# Substitutions in a minibinder against an actinomycete SET domain protein

This site posed a problem of mixed chemistry. Built largely from loops, it set aliphatic and aromatic side chains among arginines, a lysine and several acids, so a binder had to cover nonpolar surface while accommodating the charges beside it. The target was a SET domain-containing protein from Actinomycetes, and the binder a helical minibinder of 63 residues. Every structure and every effect on binding described here came from computational prediction, not measurement.

Target sequence: MSNSHGTQLTVERNYRTVTGLAVGSGLVAGAVIEEGAEIMTLSDCVPAEATKYTIQVERDKHVIGTDIRFLNHSCDPSTYVDAAAGNVVATRRLVPGDELTFFYPSTEWEMASPFTCACAAPGCVGKVTGAAFLAVDVLKGYRINAHIQELLAERDVEPRS

Starting binder: MEFLDYLTLEEAQRFLAALLNADMEVYDKLPGQGGESRETSEAIIALFDDAIAETEAKIREKQ

Here is the predicted structure of the unmutated complex.
Amino acid sequence: MSNSHGTQLTVERNYRTVTGLAVGSGLVAGAVIEEGAEIMTLSDCVPAEATKYTIQVERDKHVIGTDIRFLNHSCDPSTYVDAAAGNVVATRRLVPGDELTFFYPSTEWEMASPFTCACAAPGCVGKVTGAAFLAVDVLKGYRINAHIQELLAERDVEPRS
Amino acid sequence: MEFLDYLTLEEAQRFLAALLNADMEVYDKLPGQGGESRETSEAIIALFDDAIAETEAKIREKQ
């Protein structure tokens, strides 16, 4: 089923936290992935109406894909979804079992399904709603996609706190 | 699924998107917290996997 690069990826059903309590599904590395390496492409993604499982790749375009739909959020992400390049790359070296995550506001302007983040990362944004409601100072700490940069420029006549 | 032969590329892509969205609901719910038993969930996922694979193959043919 999966159209991934070899054996690098595995979908974990009922992904558990550090304490062993399952909280849902996630995508984990099946092999060592070096920093900057391409983990998967978006070439298999198809256009879709926005849901909590889609990824926004342009101002007015969302897609969904077989593997990428399992990619969870983190405020200290292990990957970057690069909409312009059409791929997902590692932001650091990963070993088997490491969860693949990205910073959802790096692609999502206004999310279909906002939630309260439990990642516990230093500098966690708390509520994950998309980039539209985050201060530019918060967003400057993250790599973000061009469509989000464009939308921020349009919003930021008067910066939000 | 014979009806896939009659879809345009765009229609087949929309059908795939619908399958991928619907299938995620099974993955997101834990047994005993609104989810089905493990065995039932696995059976449902297998049906979705088959439909997804067939639809993906049809999209590749149409591209």

The binder's second helix made most of the starting contacts, running from target V46 past I64, Y53, R69 and F70 to R13. Its third helix reached target R13 and T66. Each candidate was made from the running best and compared with it.

1. L16→A + A17→G + D49→H was predicted to weaken binding greatly, and no reliable bound arrangement emerged. Binder L16 and A17 had rested on target V46 and A48, while D49 only grazed the target. Trimming the first two probably removed nonpolar cover, and glycine may also have loosened the helix. The starting design remained the running best.

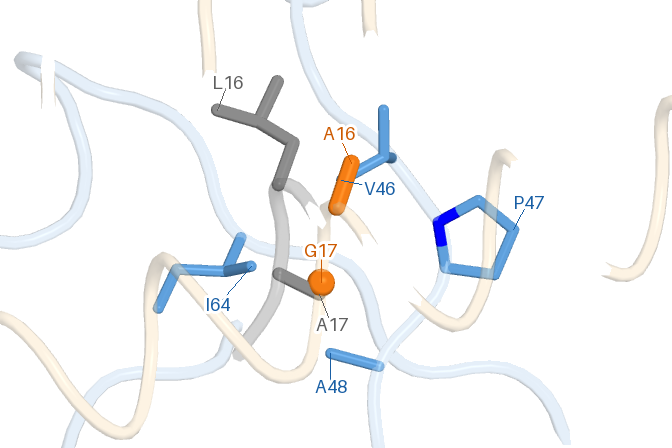
A17→G and L16→A near target V46, P47, A48 and I64, with old side chains in gray, new ones in orange and target residues in blue. The close-ups each come from a single predicted structure, whose polar contacts are dashed; the text counts only contacts that most of the models share.

2. With N21→I + D23→E + D50→A, the modelled interaction got stronger. Binder position 21 traded a hydrogen bond to target T51 for packing against Y53 and I64, nonpolar neighbours that plausibly suited isoleucine. Binder E23 kept the salt bridge to target R69, position 50 had no stable contact either way, and binder Y27 gained target V11. Their separate contributions were unknown, and all three substitutions entered the new running best.

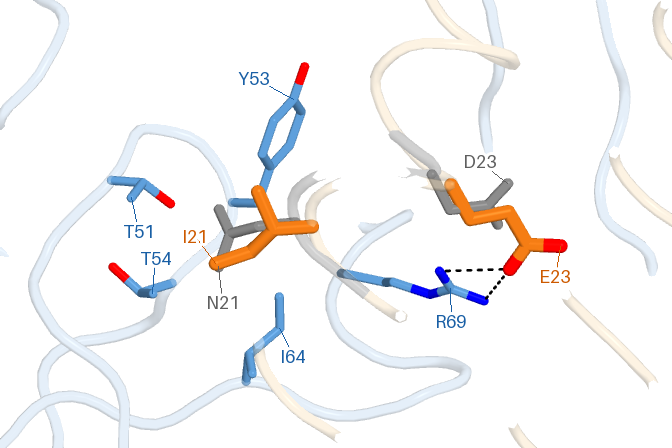
N21→I and D23→E beside target T51, Y53, I64 and R69.

3. D28→M + L30→Y sharply decreased predicted affinity. Binder D28 had packed on target Y53 and hydrogen-bonded to it, whereas methionine merely brushed V46, I64 and T66 in a shifted pose. Binder position 30 lost its contact with target N14, and L20, Y27 and I45 also lost packing. Removing a polar anchor may have let the helix slide. The pair was dropped.

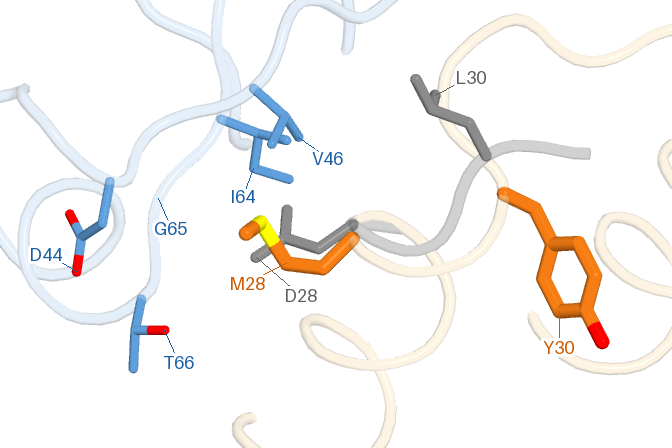
D28→M and L30→Y with target D44, V46, I64, G65 and T66, the old binder laid onto the new pose.

4. For M24→F + I45→D, predicted binding was much weaker. Binder F24 met the same target residues as methionine, Y53, R69 and F70, and D45 replaced packing on target R13 with a salt bridge. However, the pose moved and binder Y27 came off target V11, R13 and S25. The rigid ring may have fitted less well than a flexible chain. Neither substitution was kept.

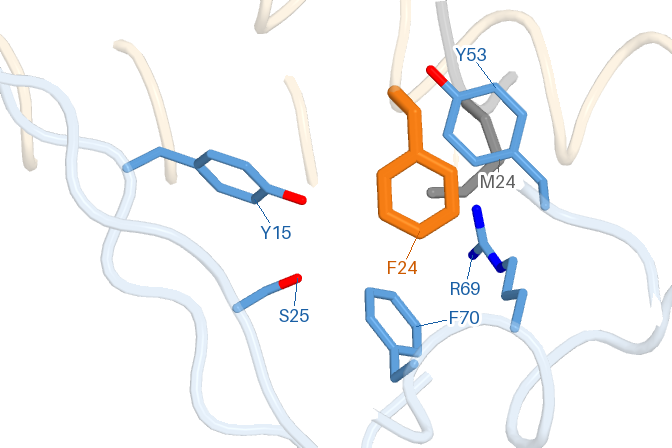
M24→F among target Y15, S25, Y53, R69 and F70.

5. E23→Q + E42→F left predicted affinity essentially unchanged. Binder Q23 hydrogen-bonded to target R69 in place of the salt bridge, suggesting that a neutral polar partner could serve there. Binder position 42 lost a marginal contact with target R13. Elsewhere, binder D28 gained a salt bridge to target K52, while binder I45 left target R13. The running best stood.

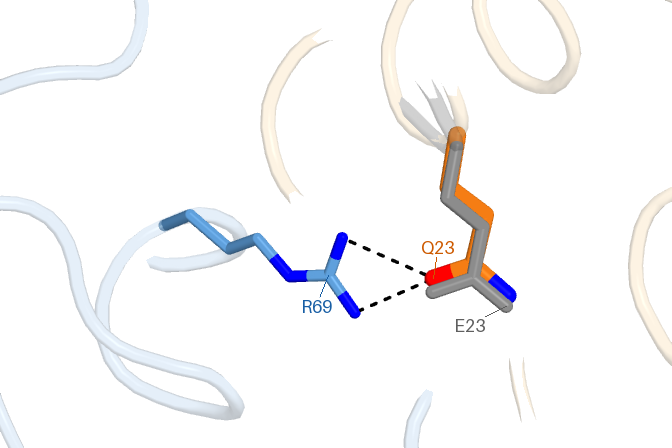
E23→Q next to target R69.

6. I21→N + E23→D + S37→D was predicted to weaken binding. The two reversions returned binder position 21 from target Y53 and I64 to T51 and shortened the acid paired with R69. Binder position 37 stayed off the interface, but Y27 lost target V11 and S25. This supported the earlier choice of isoleucine and glutamate without separating them, and both were retained.

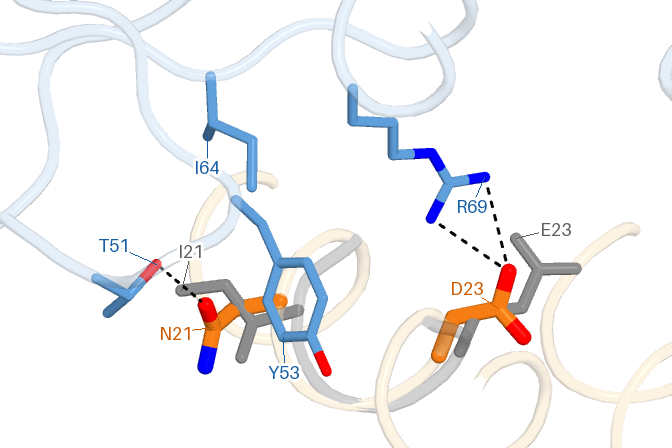
I21→N and E23→D with target T51, Y53, I64 and R69.

7. The modelled interaction got weaker with D28→Y + R38→E. Binder Y28 packed on target K52 and Y53 but lacked aspartate's hydrogen bond, and binder Y27 lost target V11. Replacing binder R38 removed a positive charge close to target R13, which should have been favourable, so position 28 seemed the likelier cause. The candidate was set aside.

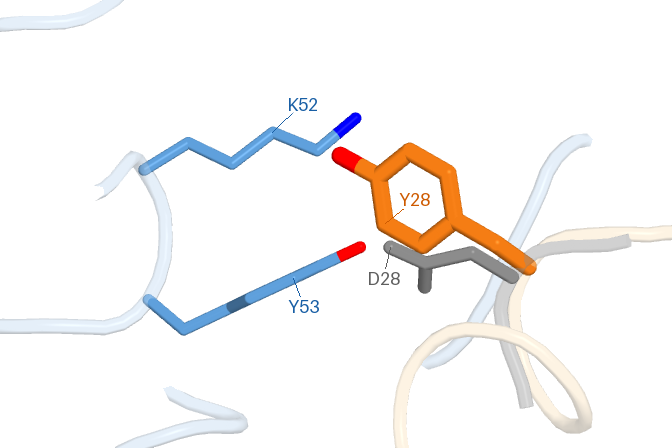
D28→Y beside target K52 and Y53.

8. Predicted affinity decreased with I21→M + E23→D + I52→L. Binder M21 reached target T51 as well as Y53 and I64, D23 still paired with R69, and position 52 remained peripheral. Binder E25 lost its packing on target Y53, and I45 its packing on target R13. The contacts at the substituted positions did not explain the decline, and none of the changes was kept.

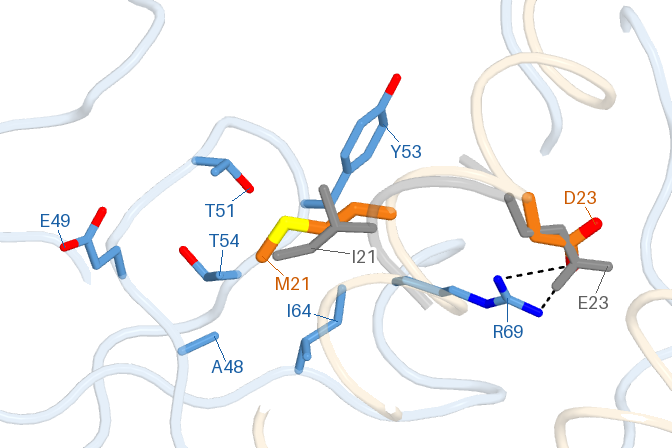
I21→M and E23→D with target T51, Y53, I64, R69 and neighbouring residues.

9. I21→N + Y27→E + E42→L made little difference to predicted binding. Binder N21 went back to target T51, and L42 had no lasting contact. Binder E27 gave up target V11 but still packed on R13 and F70, adding a salt bridge to R13 and a hydrogen bond to S25. These polar contacts may have offset lost packing, or isoleucine at binder position 21 may have mattered little. The running best was unchanged.

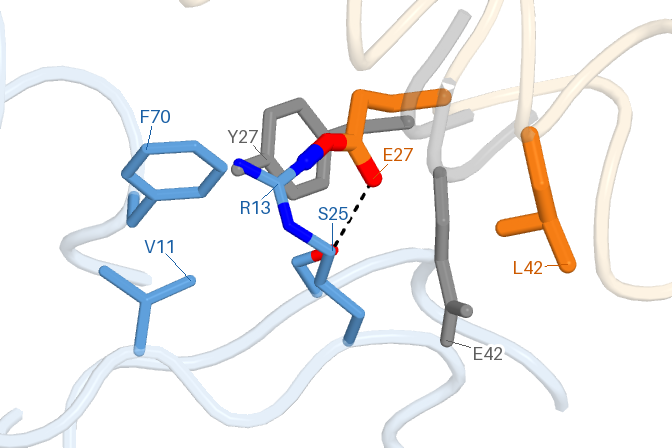
Y27→E and E42→L with target V11, R13, S25 and F70.

10. M24→F + E25→W + Y27→N was predicted to weaken binding severely, leaving no dependable pose. Binder M24, E25 and Y27 had together covered target Y53, R69, F70 and the patch around V11 and R13. Adding bulky rings while shortening position 27 probably spoiled that fit, though no single substitution could be blamed. All were discarded.

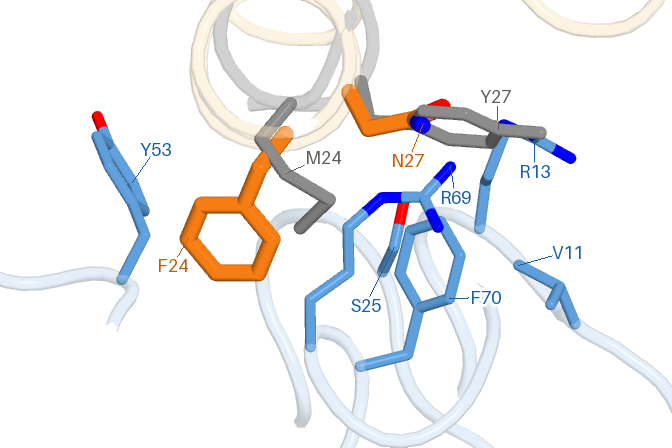
Y27→N and M24→F with target V11, R13, S25, Y53, R69 and F70.

11. With L20→F + I52→V + E56→R, the modelled interaction held about level. Binder F20 preserved leucine's packing on target I64, G65, T66 and R69, and the backbone hydrogen bond to R69, so there appeared to be room for a ring. Binder V52 lost contact, while R56 kept a hydrogen bond to target T66 and added a salt bridge to D44. The extra contacts brought no net predicted gain, and the candidate was not adopted.

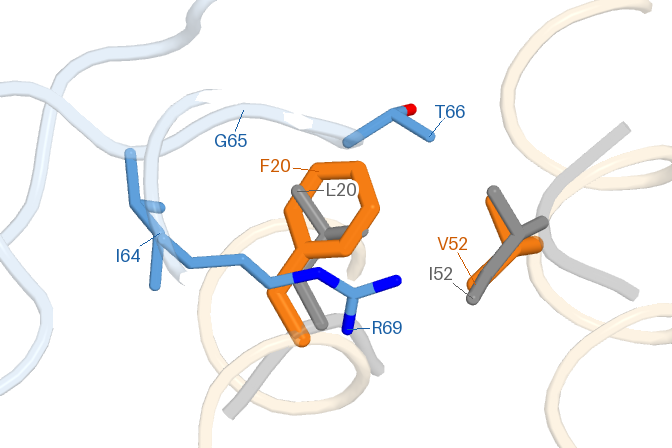
L20→F and I52→V near target I64, G65, T66 and R69.

12. E25→L + Y27→F + R38→H decreased predicted affinity. Binder L25 still packed on target Y53 but could not hydrogen-bond to it. In a shifted pose, binder F27 kept target F70 but exchanged V11, R13 and S25 for Y15, and H38 made no stable contact. The lost carboxylate and hydroxyl may have helped to position the helix. The running best stayed in place.

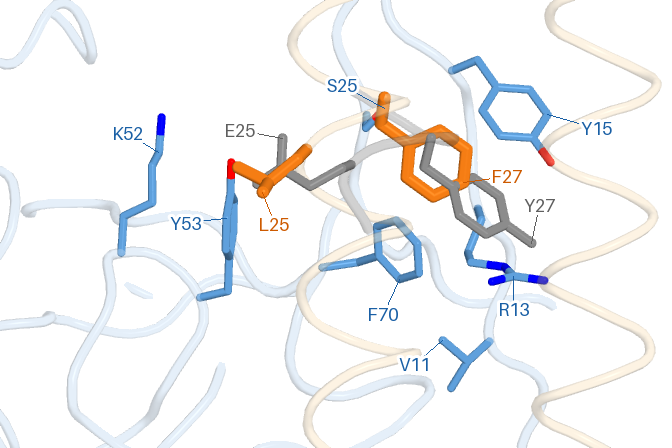
Y27→F and E25→L with target V11, R13, Y15, S25, Y53 and F70.

13. Predicted binding was about the same with L20→F + L30→M. Phenylalanine again reproduced leucine's contacts with target I64 through T66 and R69, reinforcing the idea that this spot accepted a larger hydrophobe. Binder position 30 left target N14 and only skimmed A22 and V23. Binder I21 lost target Y53 and Y27 lost target S25, at no evident cost. Neither substitution was carried forward.

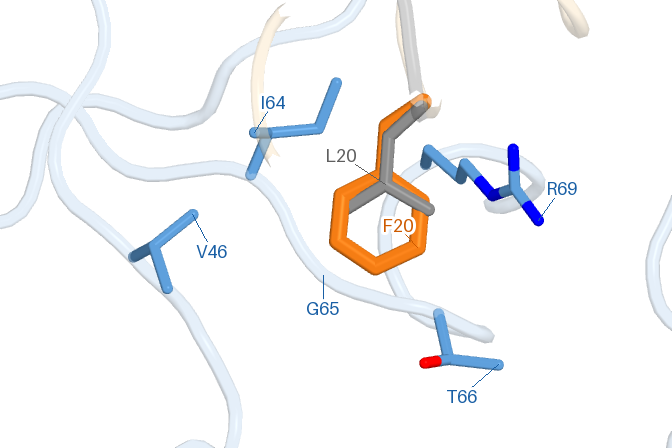
L20→F with target V46, I64, G65, T66 and R69.

14. The modelled interaction became far weaker with L20→V + E25→D + E56→D, each of which shortened a side chain. Binder V20 no longer reached target G65 or T66, and D25 fell away from Y53. Binder D56 lost the hydrogen bond to target T66 and sat near the like-charged D44. Lost reach and repulsion could both have contributed, and the set was dropped.

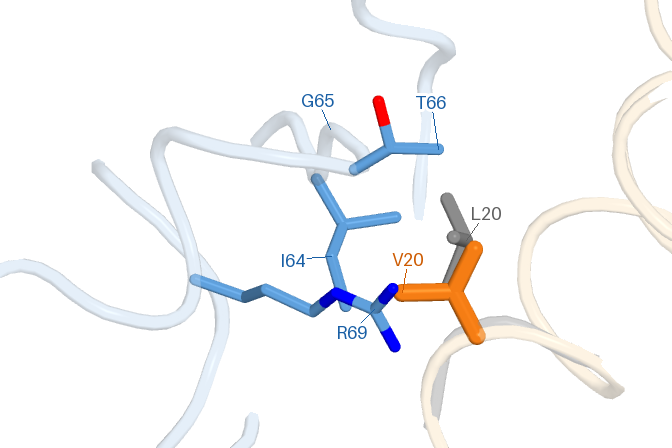
L20→V beside target I64, G65, T66 and R69.

15. L20→E + R38→K caused a large fall in predicted affinity, and the binder found no credible pose. The change at binder position 38 preserved the charge near target R13. Position 20 was the likelier cause, since a carboxylate would be costly to bury against target I64, G65 and T66, even with R69 nearby. The running best was retained.

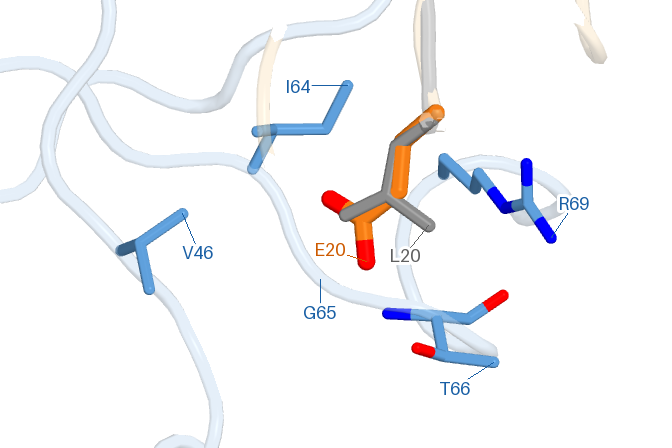
L20→E with target V46, I64, G65, T66 and R69, the variant laid onto the earlier design's pose.

16. S37→E + E56→Q was predicted to strengthen binding. Binder Q56 kept the hydrogen bond to target T66 while shedding a negative charge near D44, a plausible benefit, though E37, which made no stable contact, could also have contributed. Binder Y27 lost target R13 and S25, and I45 lost target R13. Binder D28 paired with target K52, as it also had in candidates that did not improve. This became the running best, with binder R38 now forming a salt bridge to target E12.

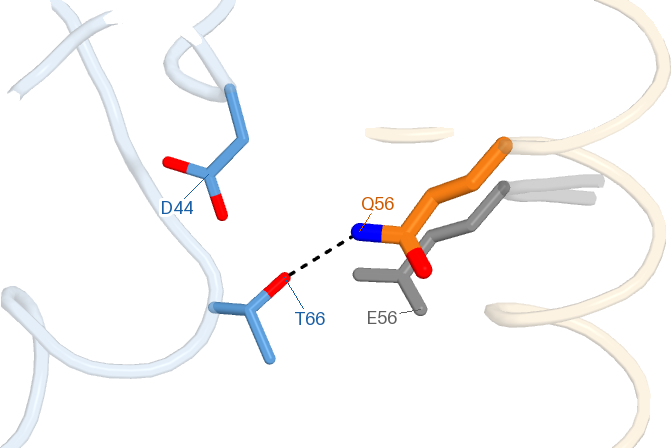
E56→Q near target D44 and T66.

17. With M24→I + D28→L + R38→I, the modelled interaction got weaker. Binder I24 retained methionine's partners, but L28 kept only packing on target Y53, losing the hydrogen bond and the salt bridge to K52. Binder I38 lost the salt bridge to target E12, and the pose shifted. Hydrophobic side chains apparently could not replace these polar links, and none was kept.

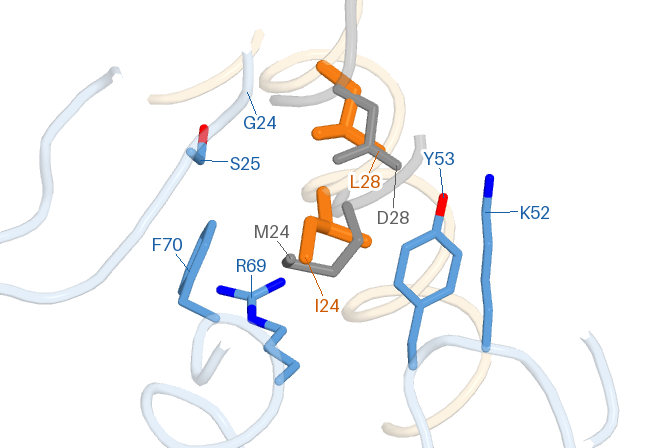
M24→I and D28→L with target S25, K52, Y53, R69 and F70.

18. L16→F + L20→I + Y27→L lowered predicted affinity. Binder F16 added target T66 to its contact with V46, and L27 exchanged target V11 for R13 while keeping F70. Binder I20 lost both its packing and its backbone hydrogen bond with target R69, and Q56 lost target T66. As with valine, branching close to the backbone may have suited position 20 poorly. The candidate was not adopted.

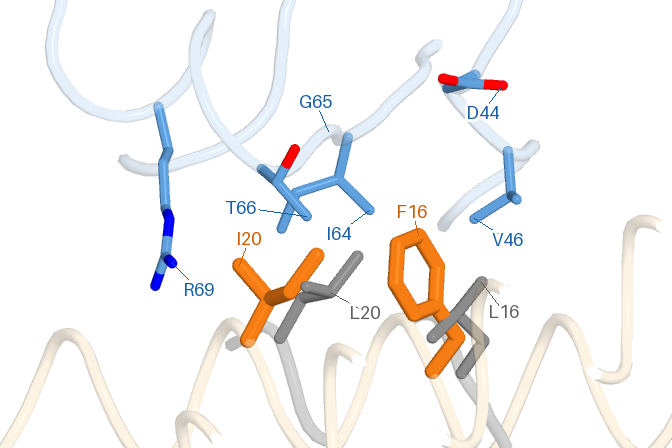
L20→I and L16→F with target D44, V46, I64, G65, T66 and R69.

19. M24→Q + D49→I was predicted to weaken binding greatly. Binder Q24 still lay against target Y53, R69 and F70, and even added a hydrogen bond to R69. Binder position 49 had no stable contact before or after. Burying an amide between aromatic rings probably cost more than the new bond returned, though an indirect effect of I49 was not excluded. Both were discarded.

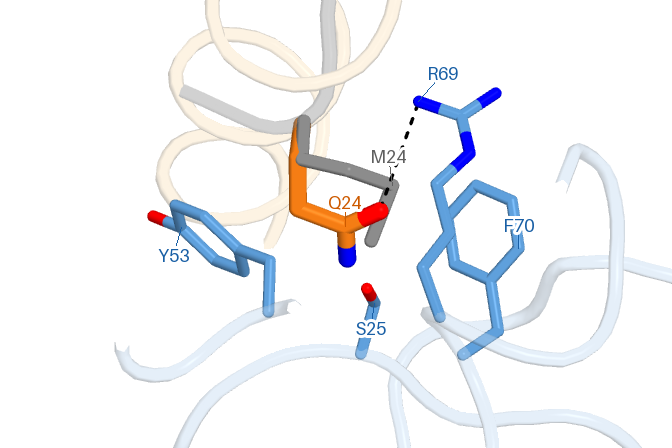
M24→Q among target S25, Y53, R69 and F70.

The best design overall was candidate 16, which carried N21→I + D23→E + S37→E + D50→A + E56→Q. Its predicted binding was far stronger than that of the starting design, and its interface was modelled with confidence.

Final binder: MEFLDYLTLEEAQRFLAALLIAEMEVYDKLPGQGGEERETSEAIIALFDAAIAETQAKIREKQ

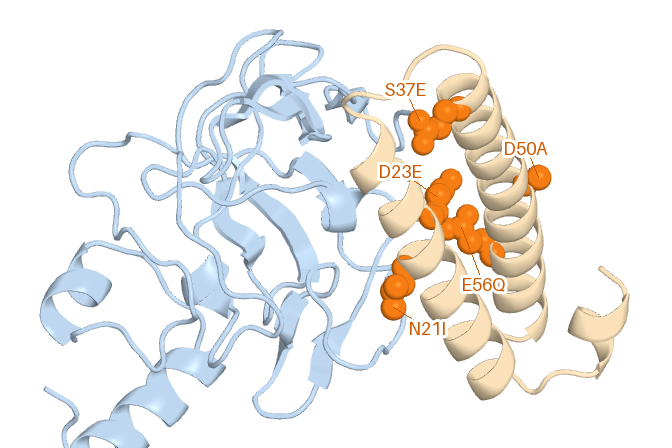
The final complex, with the target in pale blue, the binder in pale orange and side chains that differ from the start as orange spheres.

The predictions favoured a nonpolar core on the binder's second helix, although no substitution was tested alone. Binder position 20 suited leucine or phenylalanine against target I64, G65, T66 and R69, and position 24 suited methionine against target Y53, R69 and F70. Binder L16 on target V46 and I21 on target Y53 extended this surface. Binder position 27, beside target F70, did well as tyrosine, with glutamate a possible alternative.

Around that core, the predictions favoured polar side chains with the right reach: glutamate or glutamine at binder position 23 for target R69, glutamate at 25 for target Y53, aspartate at 28 for target K52 and Y53, and glutamine at 56 for target T66. Predicted binding was weaker in candidates that trimmed binder positions 16 and 17, put a charged or beta-branched residue at 20, replaced M24, removed the acid at 28, or placed aspartate at 56 beside target D44.